Side-chain changes in a nanobody against a RelE/StbE family toxin

The target, a RelE/StbE family addiction module toxin from a Hyphomonadaceae bacterium: MKILWLESAYLDLIGQIDFIATQNPNAAIGQLEVIENAVDNLSHFPEIGRPRRVASTRELIIQSSPLIVVYRYKPRKKVVQIIRVLHGKQNYPK

The starting nanobody: QVQLVESGGGLVQAGGSLRLSCAASGSISSLAIFGWYRQAPGKQRELVAAIFSKGTTVYADSVKGRFTLSRDNAKNTVYLQMNSLKPEDTAVYYCNVLNRGLYWGQGTQVTVSS

The two are predicted to dock like this:
């Protein structure tokens, strides 16, 4: 299965990681590794995320991270699209 | 659609130096985050150094003061200058980049003889 990062999700992740890196670069790397491993697991198990109201979208809750990965699984194309990376404790700007 | 090619590995005596290069091809964002990792036989892959989108760098404690990471945006290339090499630095060194996806290079072998 291929992982496709939409621009919105990429910018979400970069912004989160840059913010953490200004305070604690090692923690920023740790969060990158956690997110990378979680997203890689979706390439093997694309349906483990919780279904959302928006059709075909799911959210992946990550035990060791406040970040939530929003994605869409497209089985015909063998693609998982990463749509957003949201902080679970804070609302993102609408 | 991003490819990474590592180079500069080889055999060197303890106390020597090597310069690793990681050249990225494809559409590379100015916000890309690059990292160097290494894996010795029988060990887990570990971070060596990373450079964040705004230029902040991080180094593993075991390499601080000996290794320097730099980035040439014009060439989409990052360099790892490795000085005062020790036998425990022996590993396959991998470059990665976060650029609308996470991409890994194939690795380059570094062997430090005592």
């Amino acid at each position: 299965m291929k992982i496709l990062w939409l621009e919105s999700a990429y910018l979400d992740l970069i912004g989160q990681i840059d913010f953490i890196a200004t305070q604690n670069p090692n923690a920023a790397i740790g969060q990158l590794e956690v997110i990378e491993n979680a997203v890689d697991n979706l390439s093997h198990f694309p349906e483990i995320g919780r279904p959302r109201r928006v059709a075909s979208t799911r959210e992946l809750i990550i035990q060791s991270s406040p970040l939530i990965v929003v994605y869409r699984y497209k089985p015909r194309k063998k693609v998982v699209q990463i749509i957003r990376v949201l902080h679970g404790k804070q609302n993102y700007p609408k | 659609q991003v490819q990474l090619v590592e180079s500069g590995g080889g055999l060197v005596q303890a106390g020597g130096s090597l310069r690793l290069s990681c050249a990225a091809s494809g559409s590379i964002s100015s916000l890309a985050i690059f990292g160097w990792y290494r894996q010795a036989p029988g060990k887990q892959r570990e971070l060596v150094a990373a450079i964040f989108s705004k230029g902040t760098t991080v180094y593993a404690d075991s390499v601080k003061g000996r290794f320097t990471l730099s980035r040439d945006n014009a060439k989409n290339t990052v360099y790892l200058q490795m000085n005062s090499l020790k036998p425990e630095d022996t590993a396959v060194y991998y470059c990665n980049v976060l650029n609308r996806g996470l991409y890994w290079g194939q690795g380059t072998q570094v062997t430090v003889s005592s």

The site is a largely helical face of the target, where nonpolar residues such as I14, I17 and I29 lie among Y10 and the acidic E7, D18 and E36. The starting nanobody, the first lead, meets it with all three CDR loops and some framework. Residues are numbered sequentially along each chain, not by an antibody scheme. All structures and binding effects described here are computed predictions, not measurements.

1. Modelling places T56S below the current lead. In CDR2, T56 grazes the target's A21 and P25, whereas serine brushes I3 with the nanobody in a different pose. Such light contacts do little to explain why losing a methyl group matters.

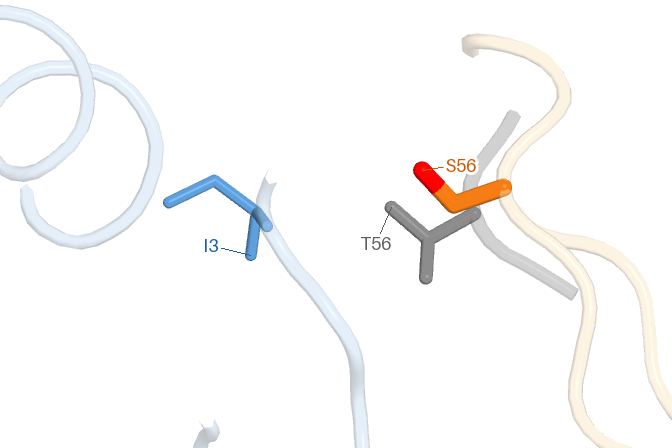
T56S near target I3, with the old binder laid onto the new pose, the old side chain gray, the new one orange and target residues blue. The close-ups each come from a single predicted structure, whose polar contacts are dashed; some don't hold up in repeat predictions, and the text doesn't count them.

2. All told, the S53N variant is predicted to bind far more weakly. S53 in CDR2 hydrogen-bonds to the target's D18, but asparagine finds no stable partner. The pose shifts, and the binder's S29 leaves target Y10. A short hydroxyl side chain seems to suit this spacing better than a longer amide.

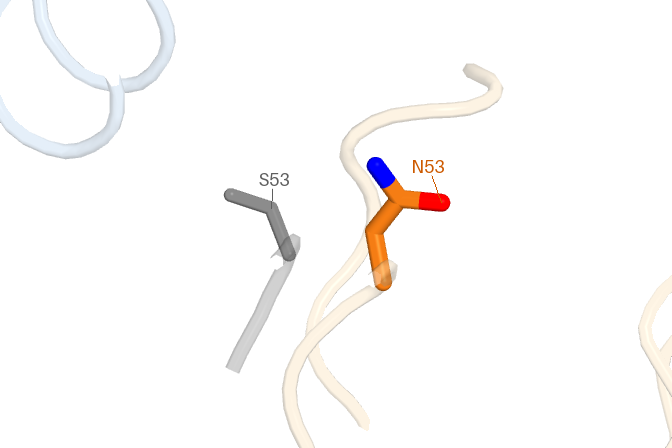
S53N, with the old binder laid onto the new pose and no target residue near enough to draw.

3. For L31S, the predicted outcome is a large loss of affinity. L31 in CDR1 rests against the target's I14. In a shifted pose, serine instead touches and hydrogen-bonds to target E33, which apparently cannot make up for the lost nonpolar contact.

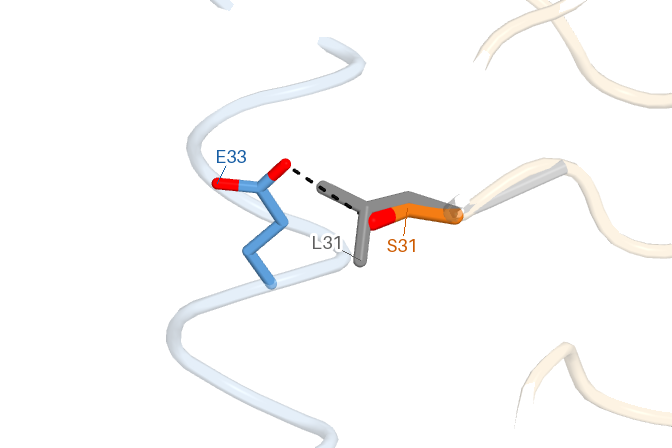
L31S with target E33, the old binder laid onto the new pose.

4. Grafting L98H onto the current lead improves its predicted grip, and the change is kept. In CDR3, leucine lies against the target's L13 and I14, its backbone bonded to Y10. Histidine meets L32 and E36 and hydrogen-bonds to the latter, so a ring with polar atoms may suit this mixed surface. The binder's Y37 also gains a hydrogen bond to target E33, and its K54 a contact with D18.

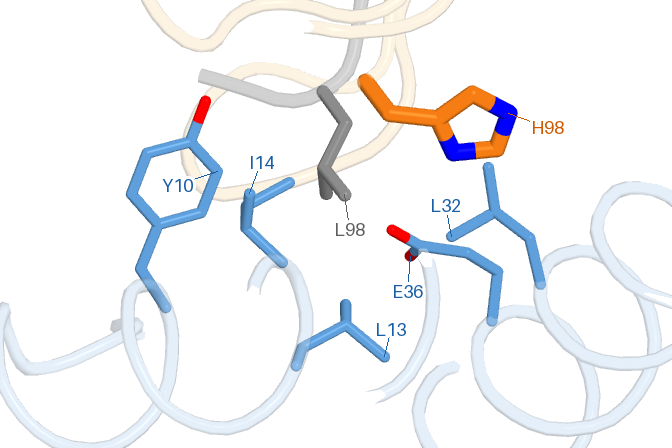
L98H with target Y10, L13, I14, L32 and E36.

5. The prediction for G101A falls far below the current lead. G101 in CDR3 only skims the target's W5, alanine makes no lasting contact, and the binder's K54 loses target D18. These contacts hardly account for so large an effect; the loop may need a backbone shape that glycine adopts more easily.

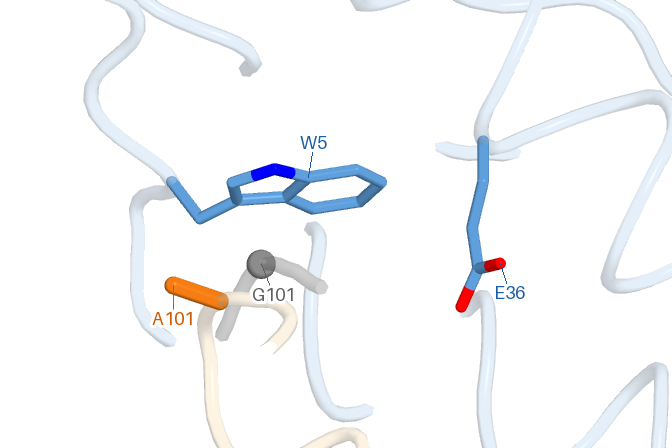
G101A with target W5 and E36.

6. The variant combining H98M and G101I is expected to bind far more weakly. The lead has H98 against the target's L32 and E36 and G101 near W5, but the variant yields no reliable pose from which to read new contacts. Replacing the glycine could be enough, given step 5, though methionine's share is unknown.

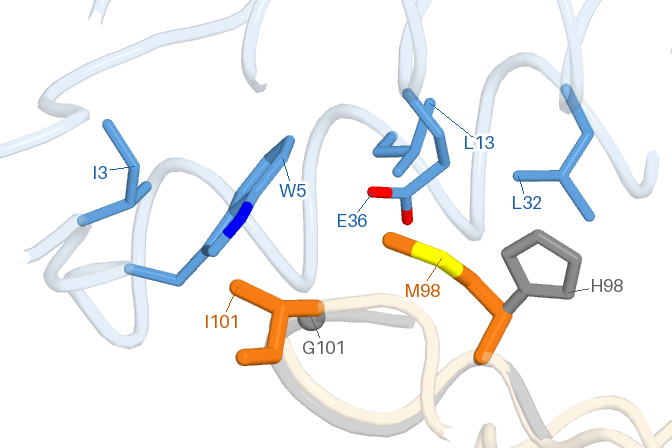
H98M and G101I laid onto the earlier design's pose, with target I3, W5, L13, L32 and E36.

7. For A50Y with S53K, both in CDR2, the computed result is a large drop in affinity. Tyrosine touches the target's I29, as alanine does. Lysine gives up serine's hydrogen bond to target D18 and, despite its positive charge, lies against I14 instead. The binder's F52 also loses target P25. Either change could be responsible.

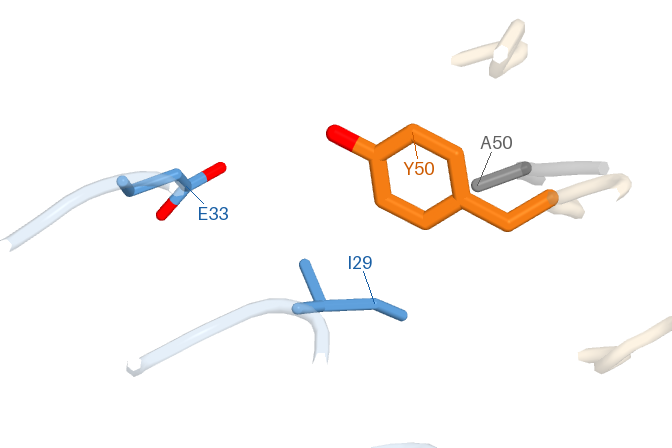
A50Y with target I29 and E33.

8. Introducing I33W greatly loosens the modelled grip. I33 in CDR1 sits against the target's I14 and L32; tryptophan adds L13, I17 and D18, hydrogen-bonding to the last. However, the binder's Y37, A50 and F52 lose their contacts with target E33, I29 and P25, respectively. The bulky ring probably gains its contacts by prying its neighbours away.

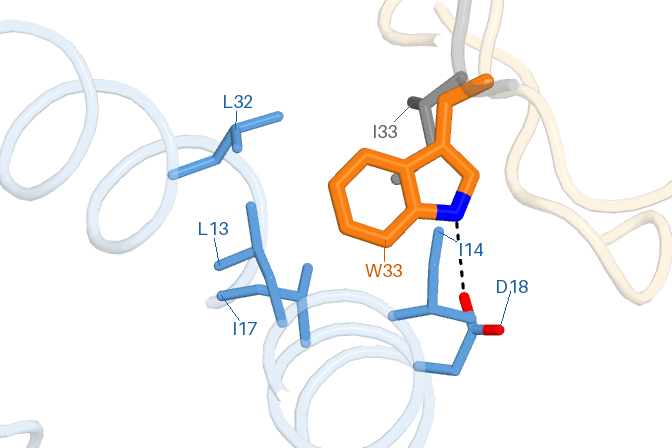
I33W with target L13, I14, I17, D18 and L32.

9. L31A ranks below the current lead in predicted binding. Alanine still touches the target's I14, but presumably covers less of it than leucine. Together with the larger loss for serine, this suggests that both size and nonpolar character count here.

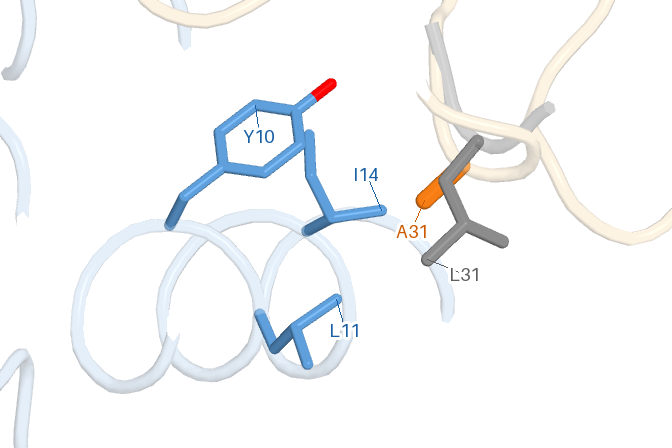
L31A with target Y10, L11 and I14.

10. Overall, the A50W variant is computed to bind more weakly. Tryptophan keeps alanine's contact with the target's I29 and reaches L32, while the binder's R100 gains target W5. Framework residue L47, however, loses I29, suggesting that the large ring crowds an already occupied space.

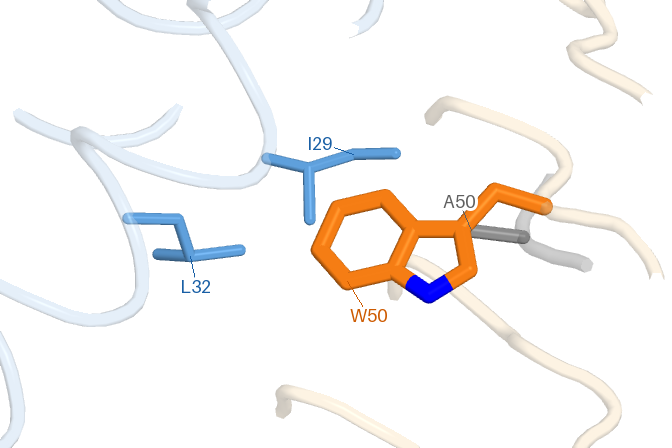
A50W with target I29 and L32.

11. For S29T, the prediction is essentially unchanged affinity, and the lead stays. In CDR1, serine's contact with the target's Y10 becomes a hydrogen bond from threonine, and the binder's I33 picks up target I17. Neither brings a clear advantage.

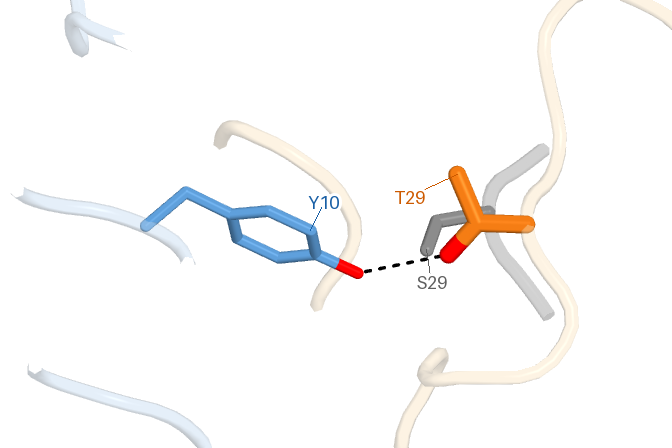
S29T with target Y10.

12. Placing V58L on the current lead leaves its predicted grip about the same, so the change is not kept. Valine in CDR2 touches the target's P25 and N26, and leucine extends to I29. The binder already covers I29, which may be why the extra reach adds little.

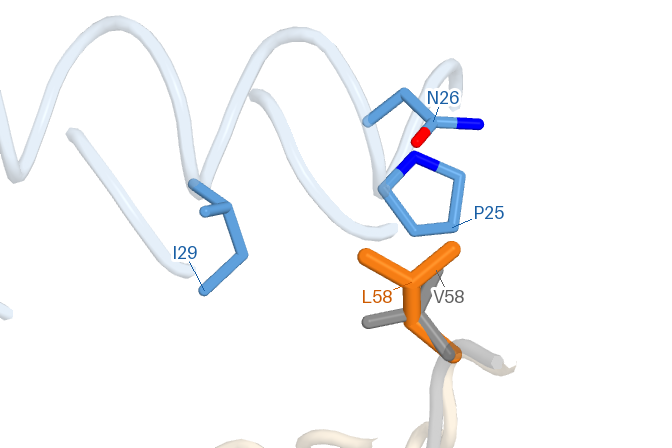
V58L with target P25, N26 and I29.

13. Modelling puts S29N roughly level with the current lead, which stays. Asparagine hydrogen-bonds to the target's Y10, where serine rests against it. The binder's N99 also bonds to Y10, and I33 gains target I17. Small polar residues appear interchangeable at position 29.

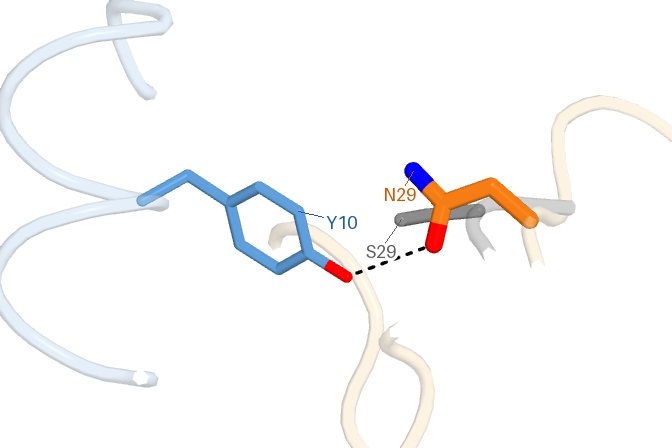
S29N with target Y10.

14. On balance, the L102H variant is predicted to bind no differently, and it is set aside. Histidine in CDR3 keeps leucine's contact with the target's E36 and adds a hydrogen bond to D40. A bond at the edge of a site may be worth little more than the bonds to water it replaces.

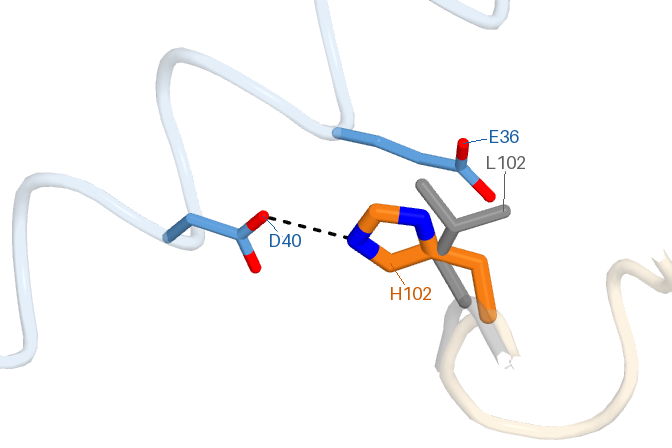
L102H with target E36 and D40.

15. For R100Y, the predicted outcome is a gain of affinity, and the variant becomes the current lead. Arginine in CDR3 forms a salt bridge with the target's E7 and leans on Y10. Tyrosine lies against W5, E7 and Y10, while the binder's K54 loses target D18. Contact among aromatic rings plausibly outweighs a charge pair that water can weaken.

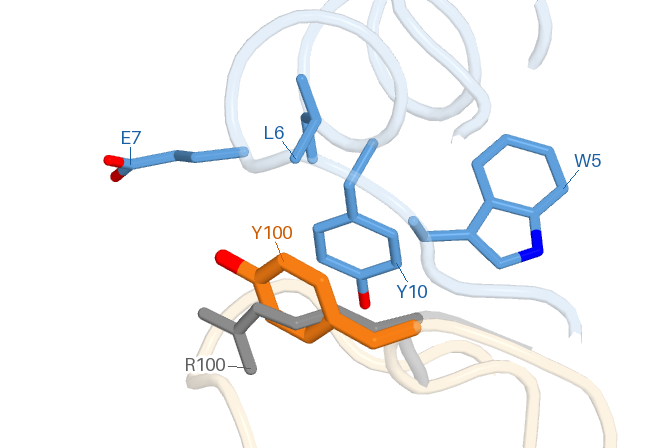
R100Y with target W5, L6, E7 and Y10.

16. Adding H98F and N99S to the current lead tightens its modelled grip, and both are carried forward. Phenylalanine gives up histidine's hydrogen bond to the target's E36, retains contact with L32 and E36 and a backbone bond to Y10, and also lies against W5, Y10, L13 and I14. Serine, like asparagine, only grazes Y10. The binder's S29 and the backbone of L31 gain hydrogen bonds to Y10. Fuller nonpolar burial is a plausible cause, but the two changes are not tested separately.

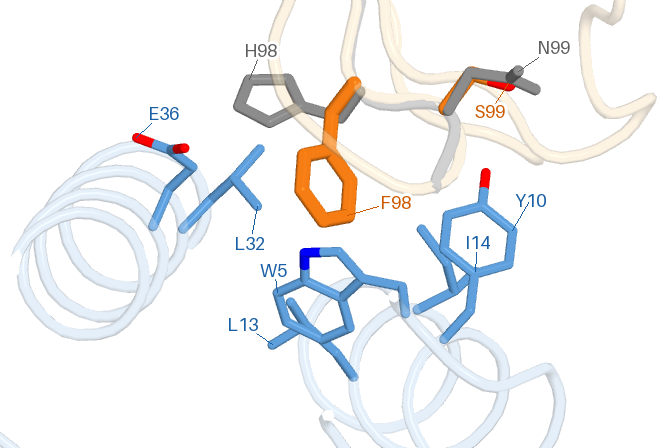
H98F and N99S with target W5, Y10, L13, I14, L32 and E36.

17. F52L comes out about level with the current lead in predicted binding and is not kept. F52 in CDR2 covers the target's I17, A21, P25, A28 and I29; leucine loses I17 and only brushes the rest. The contacts do not explain why this costs so little.

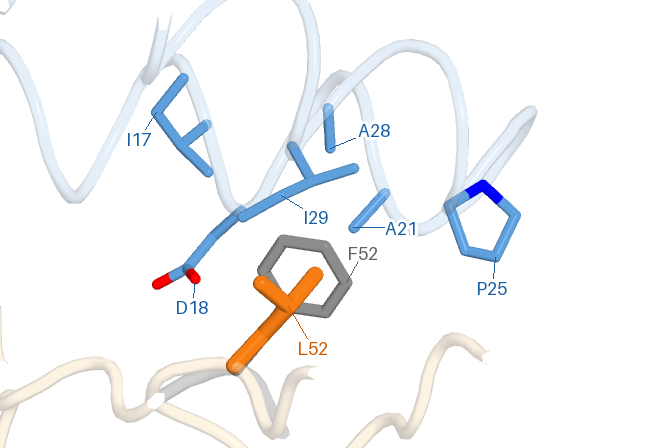
F52L with target I17, D18, A21, P25, A28 and I29.

The best design overall is the lead from step 16, which differs from the start by L98F, N99S and R100Y. It is predicted to bind far better than the starting nanobody, and its interface is modelled with confidence.

Its sequence: QVQLVESGGGLVQAGGSLRLSCAASGSISSLAIFGWYRQAPGKQRELVAAIFSKGTTVYADSVKGRFTLSRDNAKNTVYLQMNSLKPEDTAVYYCNVFSYGLYWGQGTQVTVSS

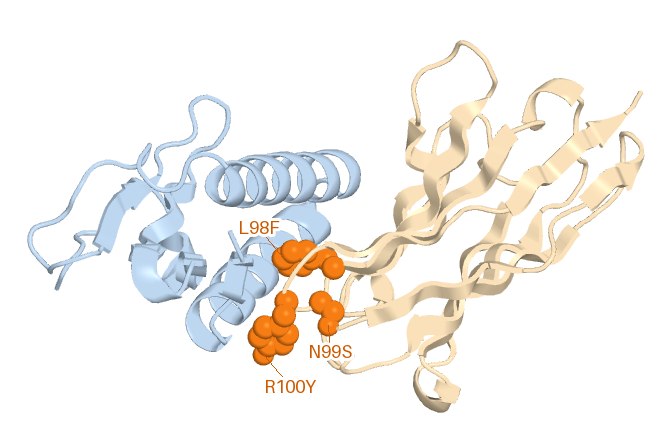
The final complex, with the target pale blue, the binder pale orange and side chains that differ from the start as orange spheres.

Against this target, the predictions favor aromatic residues in CDR3: F98, alongside S99, against the target surface formed by W5, Y10, L13, I14 and L32, and Y100 beside W5 and Y10. In CDR1 they favor aliphatic L31 and I33 over target I14. In CDR2 they favor a small A50 by target I29, S53 bonded to D18, and threonine over serine at 56. The binder's framework contributes Y37 at target E33 and L47 at I29.

There is more latitude at binder position 29, which accepts small polar residues, at 52 and 58, which accept leucine, and at 102, which accepts histidine. The predictions argue against replacing G101, shrinking L31, lengthening S53 or putting tryptophan at 33 or 50. Extra contacts or hydrogen bonds alone do not promise better predicted binding, especially when a neighbouring residue loses its place.